Mutating a nanobody against UPF0235 protein DCG48_13125

The target was UPF0235 protein DCG48_13125 from Alphaproteobacteria.

Target sequence: MAGPFAPTAGGLSVRLRLTPGGRANRIEGVIPDADGGRVLKAQVTAAPEKGKANQALVKMLAKEWGIAKSGIEVVQGQTARNKTLLIRGDGAALAEAMTNWCKTKGWSFND

Starting nanobody: DVQLQASGGGSVQAGGSLRLSCVASQNVDDFNHMGWYRQVPGSQRERVALIMGDNAAYAGSVEGRFTISRDNAKNSIYLQMNNLKPEDSAVYYCRAQTRTDYWGQGTQVTVSS

The two are predicted to dock like this:
């Protein structure tokens, strides 16, 4: 699929690649994935140990998106760099809001 | 225990404007998102607008005419409705999503031709 955001019955699925142990906590943009899709790329300073990097990621995204940390759940890839997050809510509307957020950053999904 | 109070409805002629307000009993940053929905009798509620942080989404039928916004200091979201059409007549509800859905009481908007 084209972008990192997919509506689901439970909300919005977000595909993401995380680099732990980096120099800064940073959301880097949208990049191609090996299977032809796109993912949100992020970096955190927290160590790669299970749980620490995920907590730092969720904290950073919640601040960036202006929502509660409890509204973001890692549902796949808890111990992997490639992760899937769930944001509960109206999935189609959240996907549109996230697309608009990417536009404010100058990031594109469609090549 | 979250409470939402919607207000600002009324009657206007087509082409007119109204501004809806929804006051939450807690900080609006504590929600995943908030939004406005509308319902005419006999139909299901339909999404009008959603706001997540500073990012908004709109139904196609209202895009360019309606603007959702928020004011964290007042625990509120707003819907500025411009160039109103008779088709916009409905009861408007605010919604906040956390782990649980919260809905306000509706406010009636009536647009006459």
């Amino acid at each position: 699929m084209a972008g990192p955001f997919a509506p689901t019955a439970g909300g919005l699925s977000v595909r993401l690649r995380l680099t732990p142990g980096g120099r800064a906590n940073r959301i880097e943009g949208v990049i191609p994935d090996a299977d032809g899709g796109r993912v949100l790329k992020a970096q955190v300073t927290a160590a790669p140990e299970k749980g620490k990097a995920n907590q730092a990621l969720v904290k950073m995204l919640a601040k960036e998106w202006g929502i509660a940390k409890s509204g973001i759940e890692v549902v796949q890839g808890q111990t992997a760099r490639n992760k899937t997050l769930l944001i509960r809510g109206d999935g189609a509307a959240l996907a549109e809001a996230m697309t608009n957020w990417c536009k404010t950053k100058g990031w594109s999904f469609n090549d | 225990d979250v409470q939402l109070q919607a207000s600002g409805g009324g009657s206007v002629q087509a082409g007119g404007s109204l501004r809806l307000s929804c006051v939450a009993s807690q900080n609006v940053d504590d929600f995943n998102h908030m939004g406005w929905y509308r319902q005419v009798p006999g139909s299901q509620r339909e999404r009008v607008a959603l706001i997540m942080g500073d990012n908004a989404a709109y139904a196609g039928s209202v895009e360019g005419r309606f603007t959702i916004s928020r004011d964290n200091a007042k625990n509120s979201i707003y819907l500025q409705m411009n160039n109103l059409k008779p088709e916009d007549s409905a009861v408007y509800y605010c919604r906040a999503q956390t782990r649980t859905d919260y809905w306000g009481q509706g406010t009636q908007v009536t647009v006459s031709s």

All the structures and binding outcomes below were computed, not measured.

The first trial combined Gly53His in CDR2 with Arg95Asn in CDR3 (numbered sequentially, not by an antibody scheme). Once these mutations were made, the predicted interaction was severely undermined. Gly53 had only grazed target Trp65 and Gly66, and Arg95 had grazed target Asp90. The variant could not be placed reliably on the target, so neither mutation could be singled out. The starting design remained the incumbent, meaning the best so far.

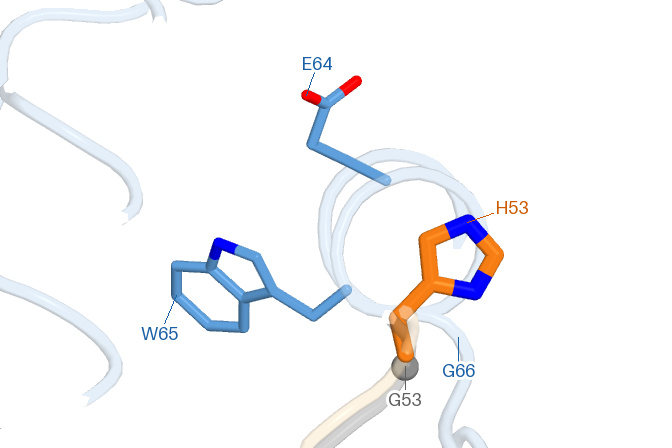
Gly53His near target Glu64, Trp65 and Gly66, with the old side chain gray, the new one orange and target residues blue. These views use one predicted model apiece and draw its polar contacts as dashes; the description keeps to bonds found in a majority of the models.

The Asn55Leu variant, in CDR2, was predicted to leave the nanobody less able to bind. Asn55 had rested against Ala97 and Trp101 on a target helix. Leucine kept only Trp101, and binder Met52 lost its contact with target Leu94. The greasier side chain apparently fitted this patch less well, and it was dropped.

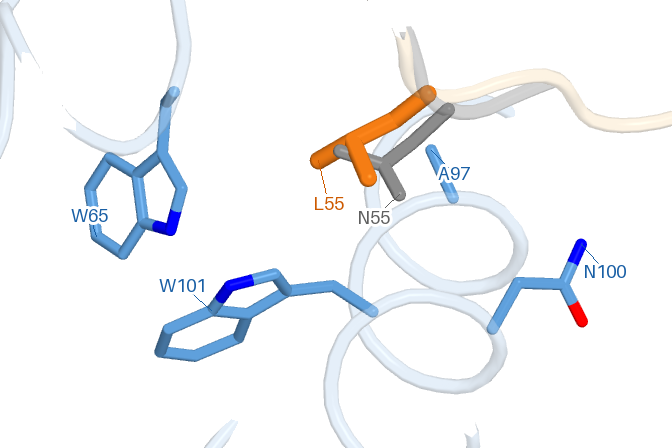
Asn55Leu beside target Trp65, Ala97, Asn100 and Trp101.

Computed binding strength for Leu50Thr with Ala56Ile, both in CDR2, was far lower than for the incumbent. Leu50 had leaned on target Ala93, and the Ala56 backbone had hydrogen-bonded to target Asn100. Both replacements branch close to the backbone and might have distorted CDR2, but there was no trustworthy complex in which to check.

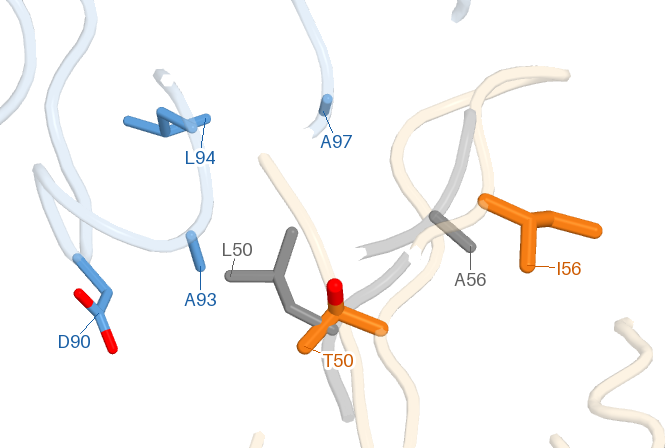
Leu50Thr and Ala56Ile with target Asp90, Ala93, Leu94 and Ala97.

The variant with Asp29Tyr in CDR1 and Ala57Trp in CDR2 was expected to bind far less tightly than the incumbent. Asp29 had skimmed target Gly66, Ile67 and Ala68, while Ala57 had sat against target Ala93 and Glu96. No convincing binding mode emerged. Tryptophan may not have fitted where a methyl group met the helix, though the tyrosine could also have contributed.

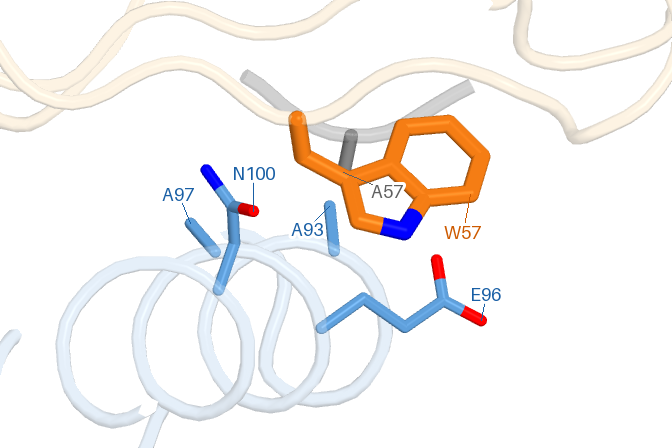
Ala57Trp beside target Ala93, Glu96, Ala97 and Asn100.

Honestly, the Arg95Gln mutant looked like an improvement in the predictions, and it became the incumbent. Arg95 had made only glancing contact with target Asp90. Glutamine had no lasting target contact, and binder Tyr37 lost its hydrogen bond to that aspartate, so these contacts did not explain the gain. Perhaps a long, charged side chain without a firm salt bridge had been costly to accommodate.

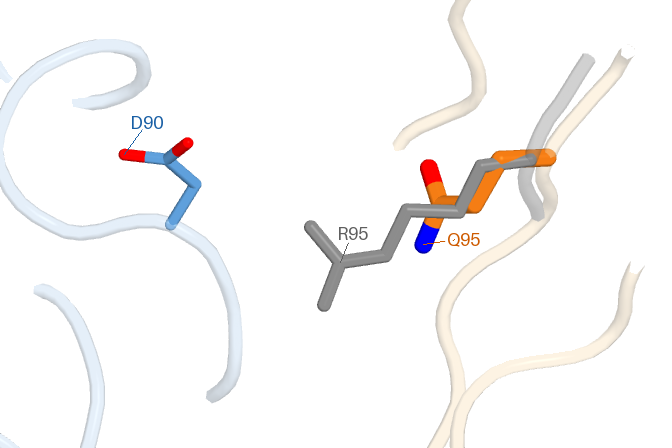
Arg95Gln near target Asp90.

Taken as a pair, Asp29Ser and Ala56Pro appeared neutral for predicted binding and were not kept. In both incumbent and variant, the backbone at 29 hydrogen-bonded to the backbone of target Ala68, and the backbone at 56 to target Asn100. Neither bond used the binder's side chain, which probably explained the tolerance.

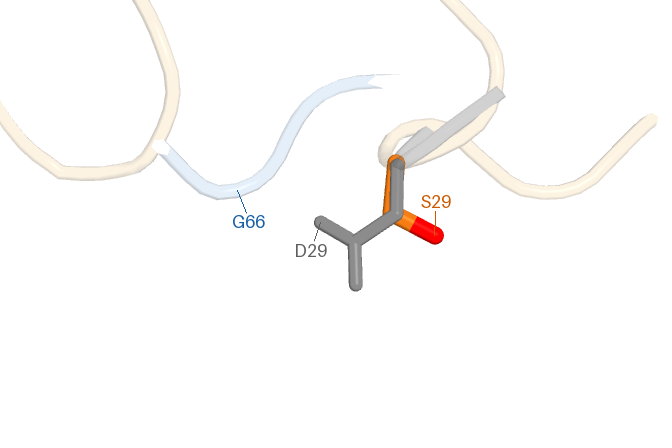
Asp29Ser near target Gly66.

Once Asp30Asn in CDR1 and Gly53Pro in CDR2 were made, the modelled interaction was greatly weakened. Asp30 had hardly reached target Ala68, but Gly53 had shared a main-chain hydrogen bond with target Trp65. As with histidine at 53, the variant had no dependable placement. That suggested a need for glycine's small size or flexibility, although neither replacement was tried alone.

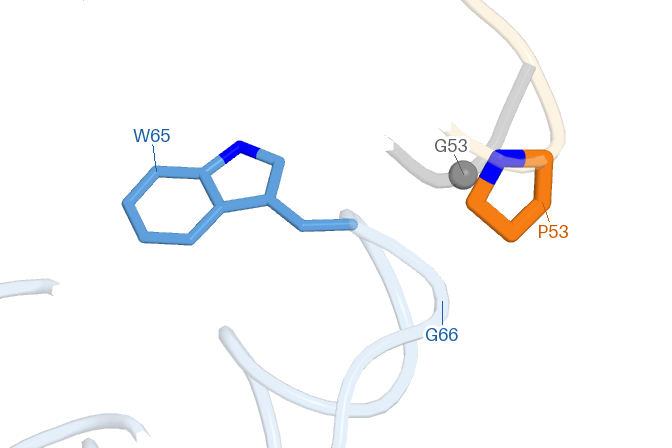
Gly53Pro beside target Trp65 and Gly66.

Asp29Phe with Leu50Glu was predicted to leave the nanobody much less able to bind. Asp29 had supplied its backbone bond to target Ala68, and Leu50 had covered target Ala93. The new contacts were unknown because the variant's position was too uncertain. Glutamate may have been unwelcome on a nonpolar spot near target Asp90, but an aromatic residue at 29 was also suspect.

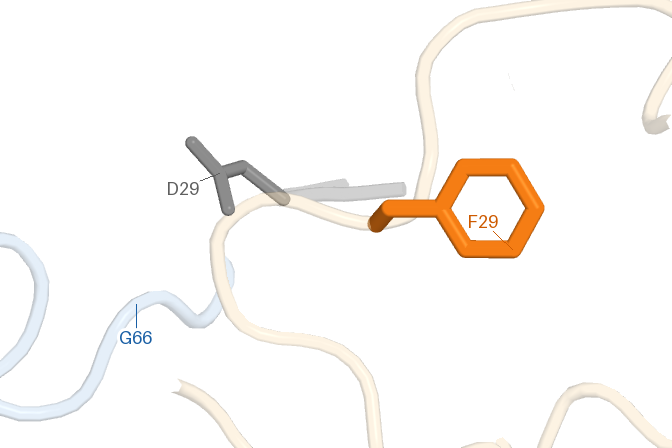
Asp29Phe near target Gly66, with the variant overlaid on the earlier design's pose.

Predicted binding strength for Asp30Ile with Ala56Gln was lower than for the incumbent. Position 30 still just brushed target Ala68, and position 56 kept its backbone bond to target Asn100. Elsewhere, binder Tyr37 regained target Asp90 and binder Met52 reached target Ile67, while framework Arg70 lost a hydrogen bond to the backbone of target Gly66. That loss may have mattered, but the mutated sites offered no explanation.

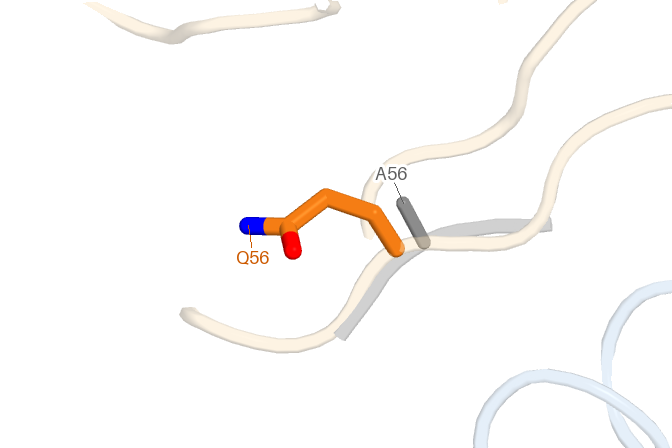
Ala56Gln, with no target residue near enough to be drawn.

The variant with Asn32Gly in CDR1 and Tyr58Arg in CDR2 was expected to bind much less tightly than the incumbent. Asn32 had hydrogen-bonded to the backbone of target Arg88, whereas glycine only grazed target Ile67. Arg58, like the tyrosine, scarcely met target Glu96 and formed no salt bridge. Binder His33 switched its hydrogen bond from the target backbone at Asp90 to Arg88. Binder Met52 traded target Leu94 for Ile67, and binder Leu50 picked up that leucine. The interface seemed to have shifted unfavorably.

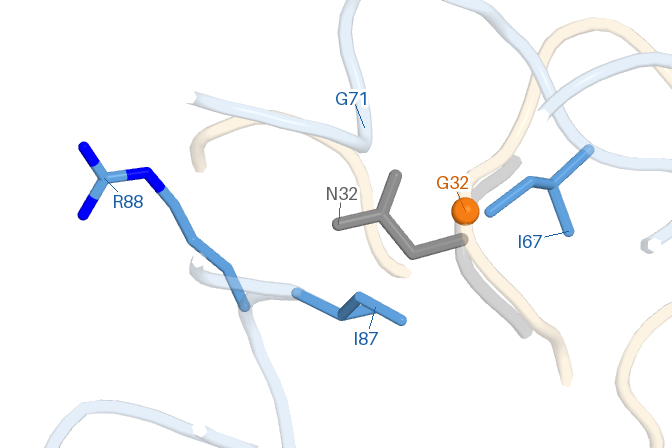
Asn32Gly among target Ile67, Gly71, Ile87 and Arg88.

Frankly, the Leu50Phe mutant looked like a big step backward in predicted binding. Leucine had lain against target Ala93, and the ring extended that contact to Leu94 and Ala97. However, binder Ala57 came away from target Ala93. Since this was a lone mutation, it pointed to a limit on bulk at 50, where the ring probably gained contacts by displacing its neighbors.

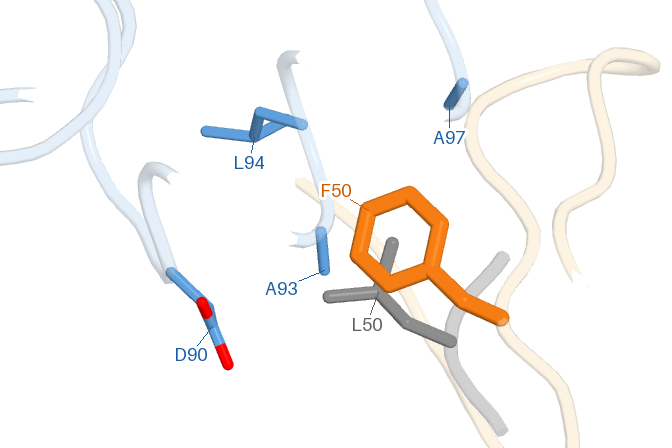
Leu50Phe beside target Asp90, Ala93, Leu94 and Ala97.

Taken together, Met52Ile in CDR2 and Gln97Asp in CDR3 appeared to strongly disfavor modelled binding. Met52 had nestled against target Trp65, Leu94 and Met98; isoleucine exchanged Trp65 for Ile67 and Ile87. Position 97 gave up its contact with target Gly89 for a salt bridge to target Arg88, which also bonded to the binder backbone at Thr98 and Arg99. Meanwhile, binder Asn32 and His33 lost their hydrogen bonds to the target backbone. The new charge pair apparently could not make up for the disruption.

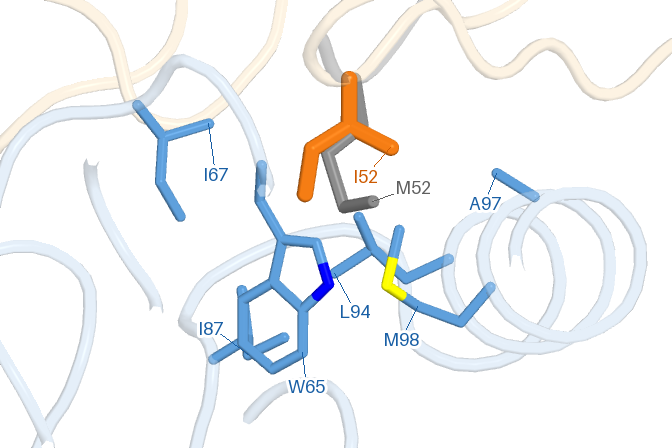
Met52Ile among target Trp65, Ile67, Ile87, Leu94, Ala97 and Met98.

Once Asn32Val in CDR1 and Thr98Gly in CDR3 were made, the predicted interaction was strengthened, and both joined Arg95Gln in the incumbent. Valine gave up the hydrogen bond to the target Arg88 backbone and sat lightly among target Ile67, Gly71, Ile87 and Arg88. Thr98 had only brushed that arginine, but the Gly98 backbone hydrogen-bonded to it. Binder Gln97 now also lay against it, and binder Met52 reached target Ala97. Valine may have suited the nearby isoleucines, and glycine may have let CDR3 settle closer, but the credit could not be divided.

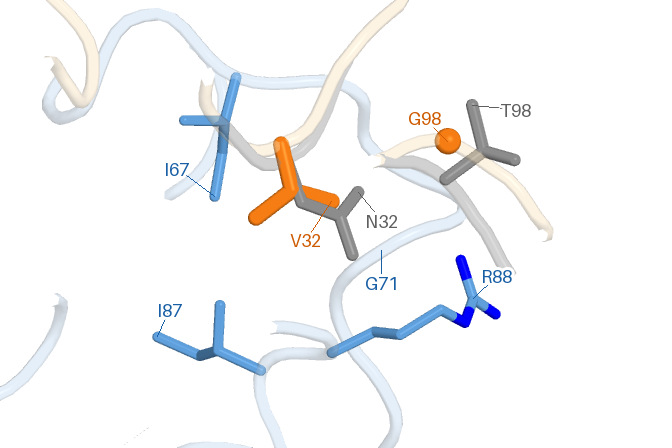
Asn32Val and Thr98Gly with target Ile67, Gly71, Ile87 and Arg88.

Asp30Asn with Asn55Thr was predicted to leave the nanobody about as able to bind, so the incumbent stayed. Position 30 remained marginal beside target Ala68. Threonine, unlike leucine, held both target Ala97 and Trp101, and added Asn100. Target Glu96 gained a salt bridge to framework Arg47 and escaped the like charge of framework Glu63, but lost a bond to the binder backbone at Tyr58. Binder Ala57 slid from target Ala93 to Ala97. These changes seemed to cancel.

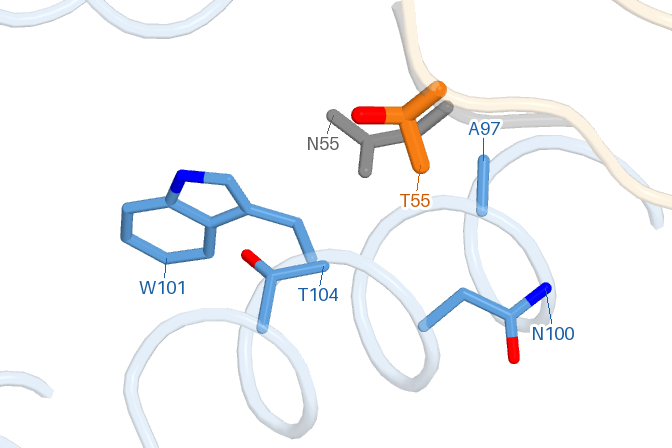
Asn55Thr beside target Ala97, Asn100, Trp101 and Thr104.

Computed binding strength for Phe31Asp, in CDR1, was far lower than for the incumbent. Position 31 kept its main-chain hydrogen bond to target Ala68, but binder Asp29 lost its own, and binder Met52 and Asn55 both left target Ala97. Such scattered losses suggested that the ring had supported the shape of the binding loops in a way a small, charged side chain could not.

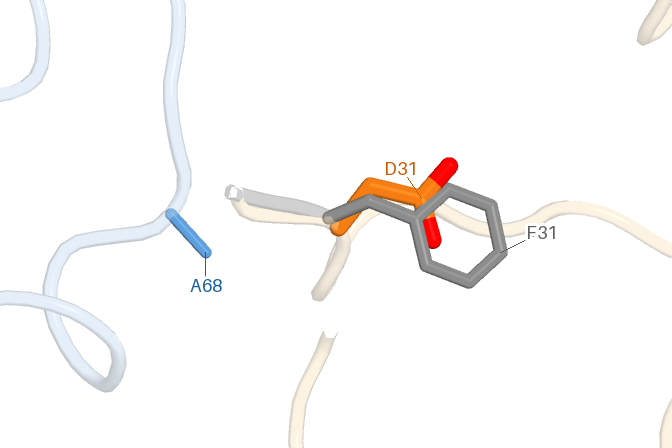
Phe31Asp near target Ala68.

The variant with Asp29Ser and His33Asn, both in CDR1, was expected to bind far less tightly than the incumbent. Ser29 lost the backbone bond to target Ala68 and merely skimmed that loop. His33 had touched target Gly89 and Leu94 and hydrogen-bonded to the Asp90 backbone; asparagine kept Leu94 but bonded to the Arg88 backbone instead. Binder Val32 and Leu50 gained target Gly71 and Leu94 respectively, while binder Met52 lost target Ala97. Because Asp29Ser had been tolerated in an earlier pair, His33Asn was the likelier cause.

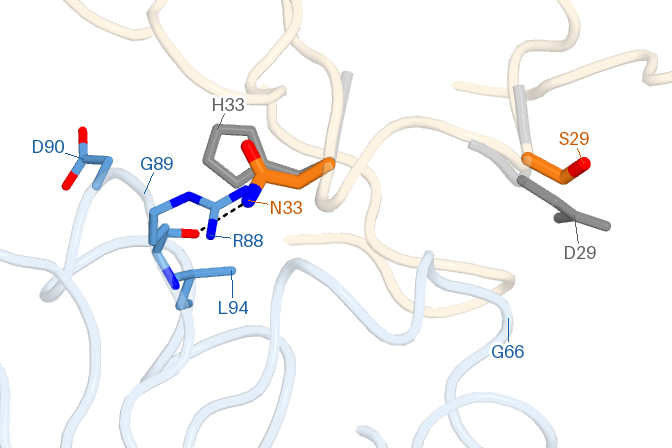
His33Asn and Asp29Ser with target Gly66, Arg88, Gly89, Asp90 and Leu94.

Honestly, the CDR2 mutant with Leu50Ala and Tyr58Ile looked like an improvement in modelled binding, and it became the incumbent. Alanine reduced the contact with target Ala93 to a light touch, and Ile58 retained the backbone bond to target Glu96. Binder His33 left target Gly89, and binder Glu63 no longer sat close to target Glu96. Less crowding or less charge repulsion could have helped, but neither mutation was isolated.

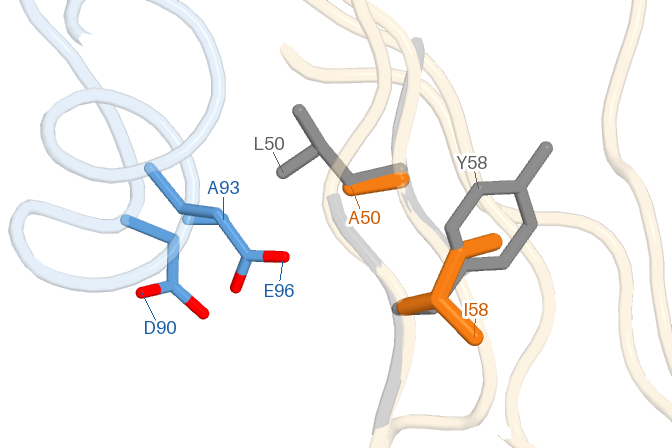
Leu50Ala and Tyr58Ile with target Asp90, Ala93 and Glu96.

Taken as a pair, Asn55Ser and Gly98Lys appeared to disfavor predicted binding and were dropped. Serine kept target Ala97 but lost Trp101, perhaps being too short. Lys98 lost the backbone bond to target Arg88, and binder Gln97 also came off that arginine, consistent with glycine helping CDR3 approach. Binder Arg70 lost its bond to target Gly66 as well.

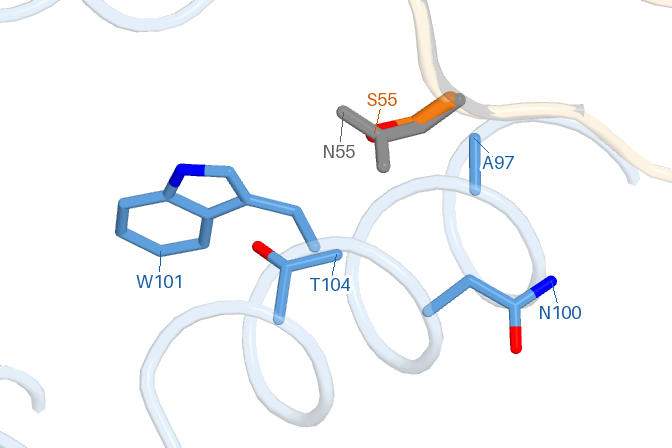
Asn55Ser beside target Ala97, Asn100, Trp101 and Thr104.

The best design overall carried Asn32Val, Leu50Ala, Tyr58Ile, Arg95Gln and Thr98Gly. It was predicted to bind far better than the start, with a confidently modelled interface.

Final sequence: DVQLQASGGGSVQAGGSLRLSCVASQNVDDFVHMGWYRQVPGSQRERVAAIMGDNAAIAGSVEGRFTISRDNAKNSIYLQMNNLKPEDSAVYYCQAQGRTDYWGQGTQVTVSS

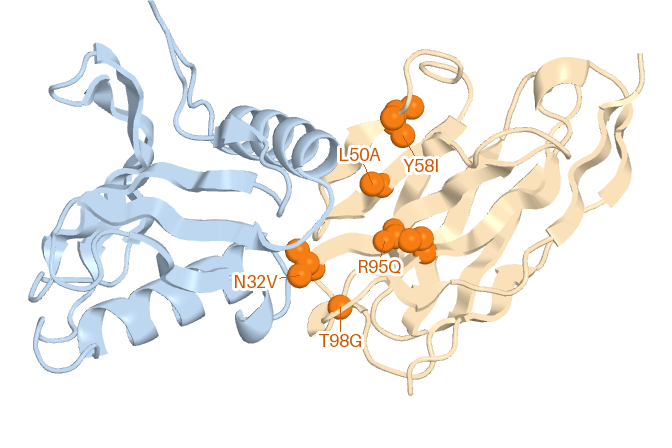
The whole final complex, with the target pale blue, the binder pale orange and side chains that differ from the start as orange spheres.

For this target, the predictions favored a hydrophobic center surrounded by backbone hydrogen bonds. Binder Met52 supplied a flexible, nonpolar side chain for target Trp65, Leu94, Ala97 and Met98. Binder His33 met target Leu94 and the Asp90 backbone, while binder Arg47 paired with that aspartate's charge. At binder position 55, a modest polar residue spanning target Ala97 and Trp101, asparagine or threonine, did best.

Around that center, the binder backbone bonded to the target from positions 29 and 31 to Ala68, 53 to Trp65, 56 to Asn100, 58 to Glu96 and 98 to Arg88, and binder Arg70 held the target Gly66 backbone. On the binder, the predictions favored phenylalanine over aspartate at 31 and glutamine over arginine at 95. On evidence from paired mutations only, they also favored glycine at 53 and 98, alanine at 50 and 57, valine at 32 and isoleucine at 58.

The changes most clearly disfavored were an aromatic ring at 50, an acid at 31 and leucine at 55. Pairs that replaced His33, Met52 or Gly53, or put tryptophan at 57, an aromatic at 29, or threonine or glutamate at 50, also fared badly. Added contacts did not rescue predicted binding in any variant that lost the hydrogen bond from binder position 33 to the target Asp90 backbone.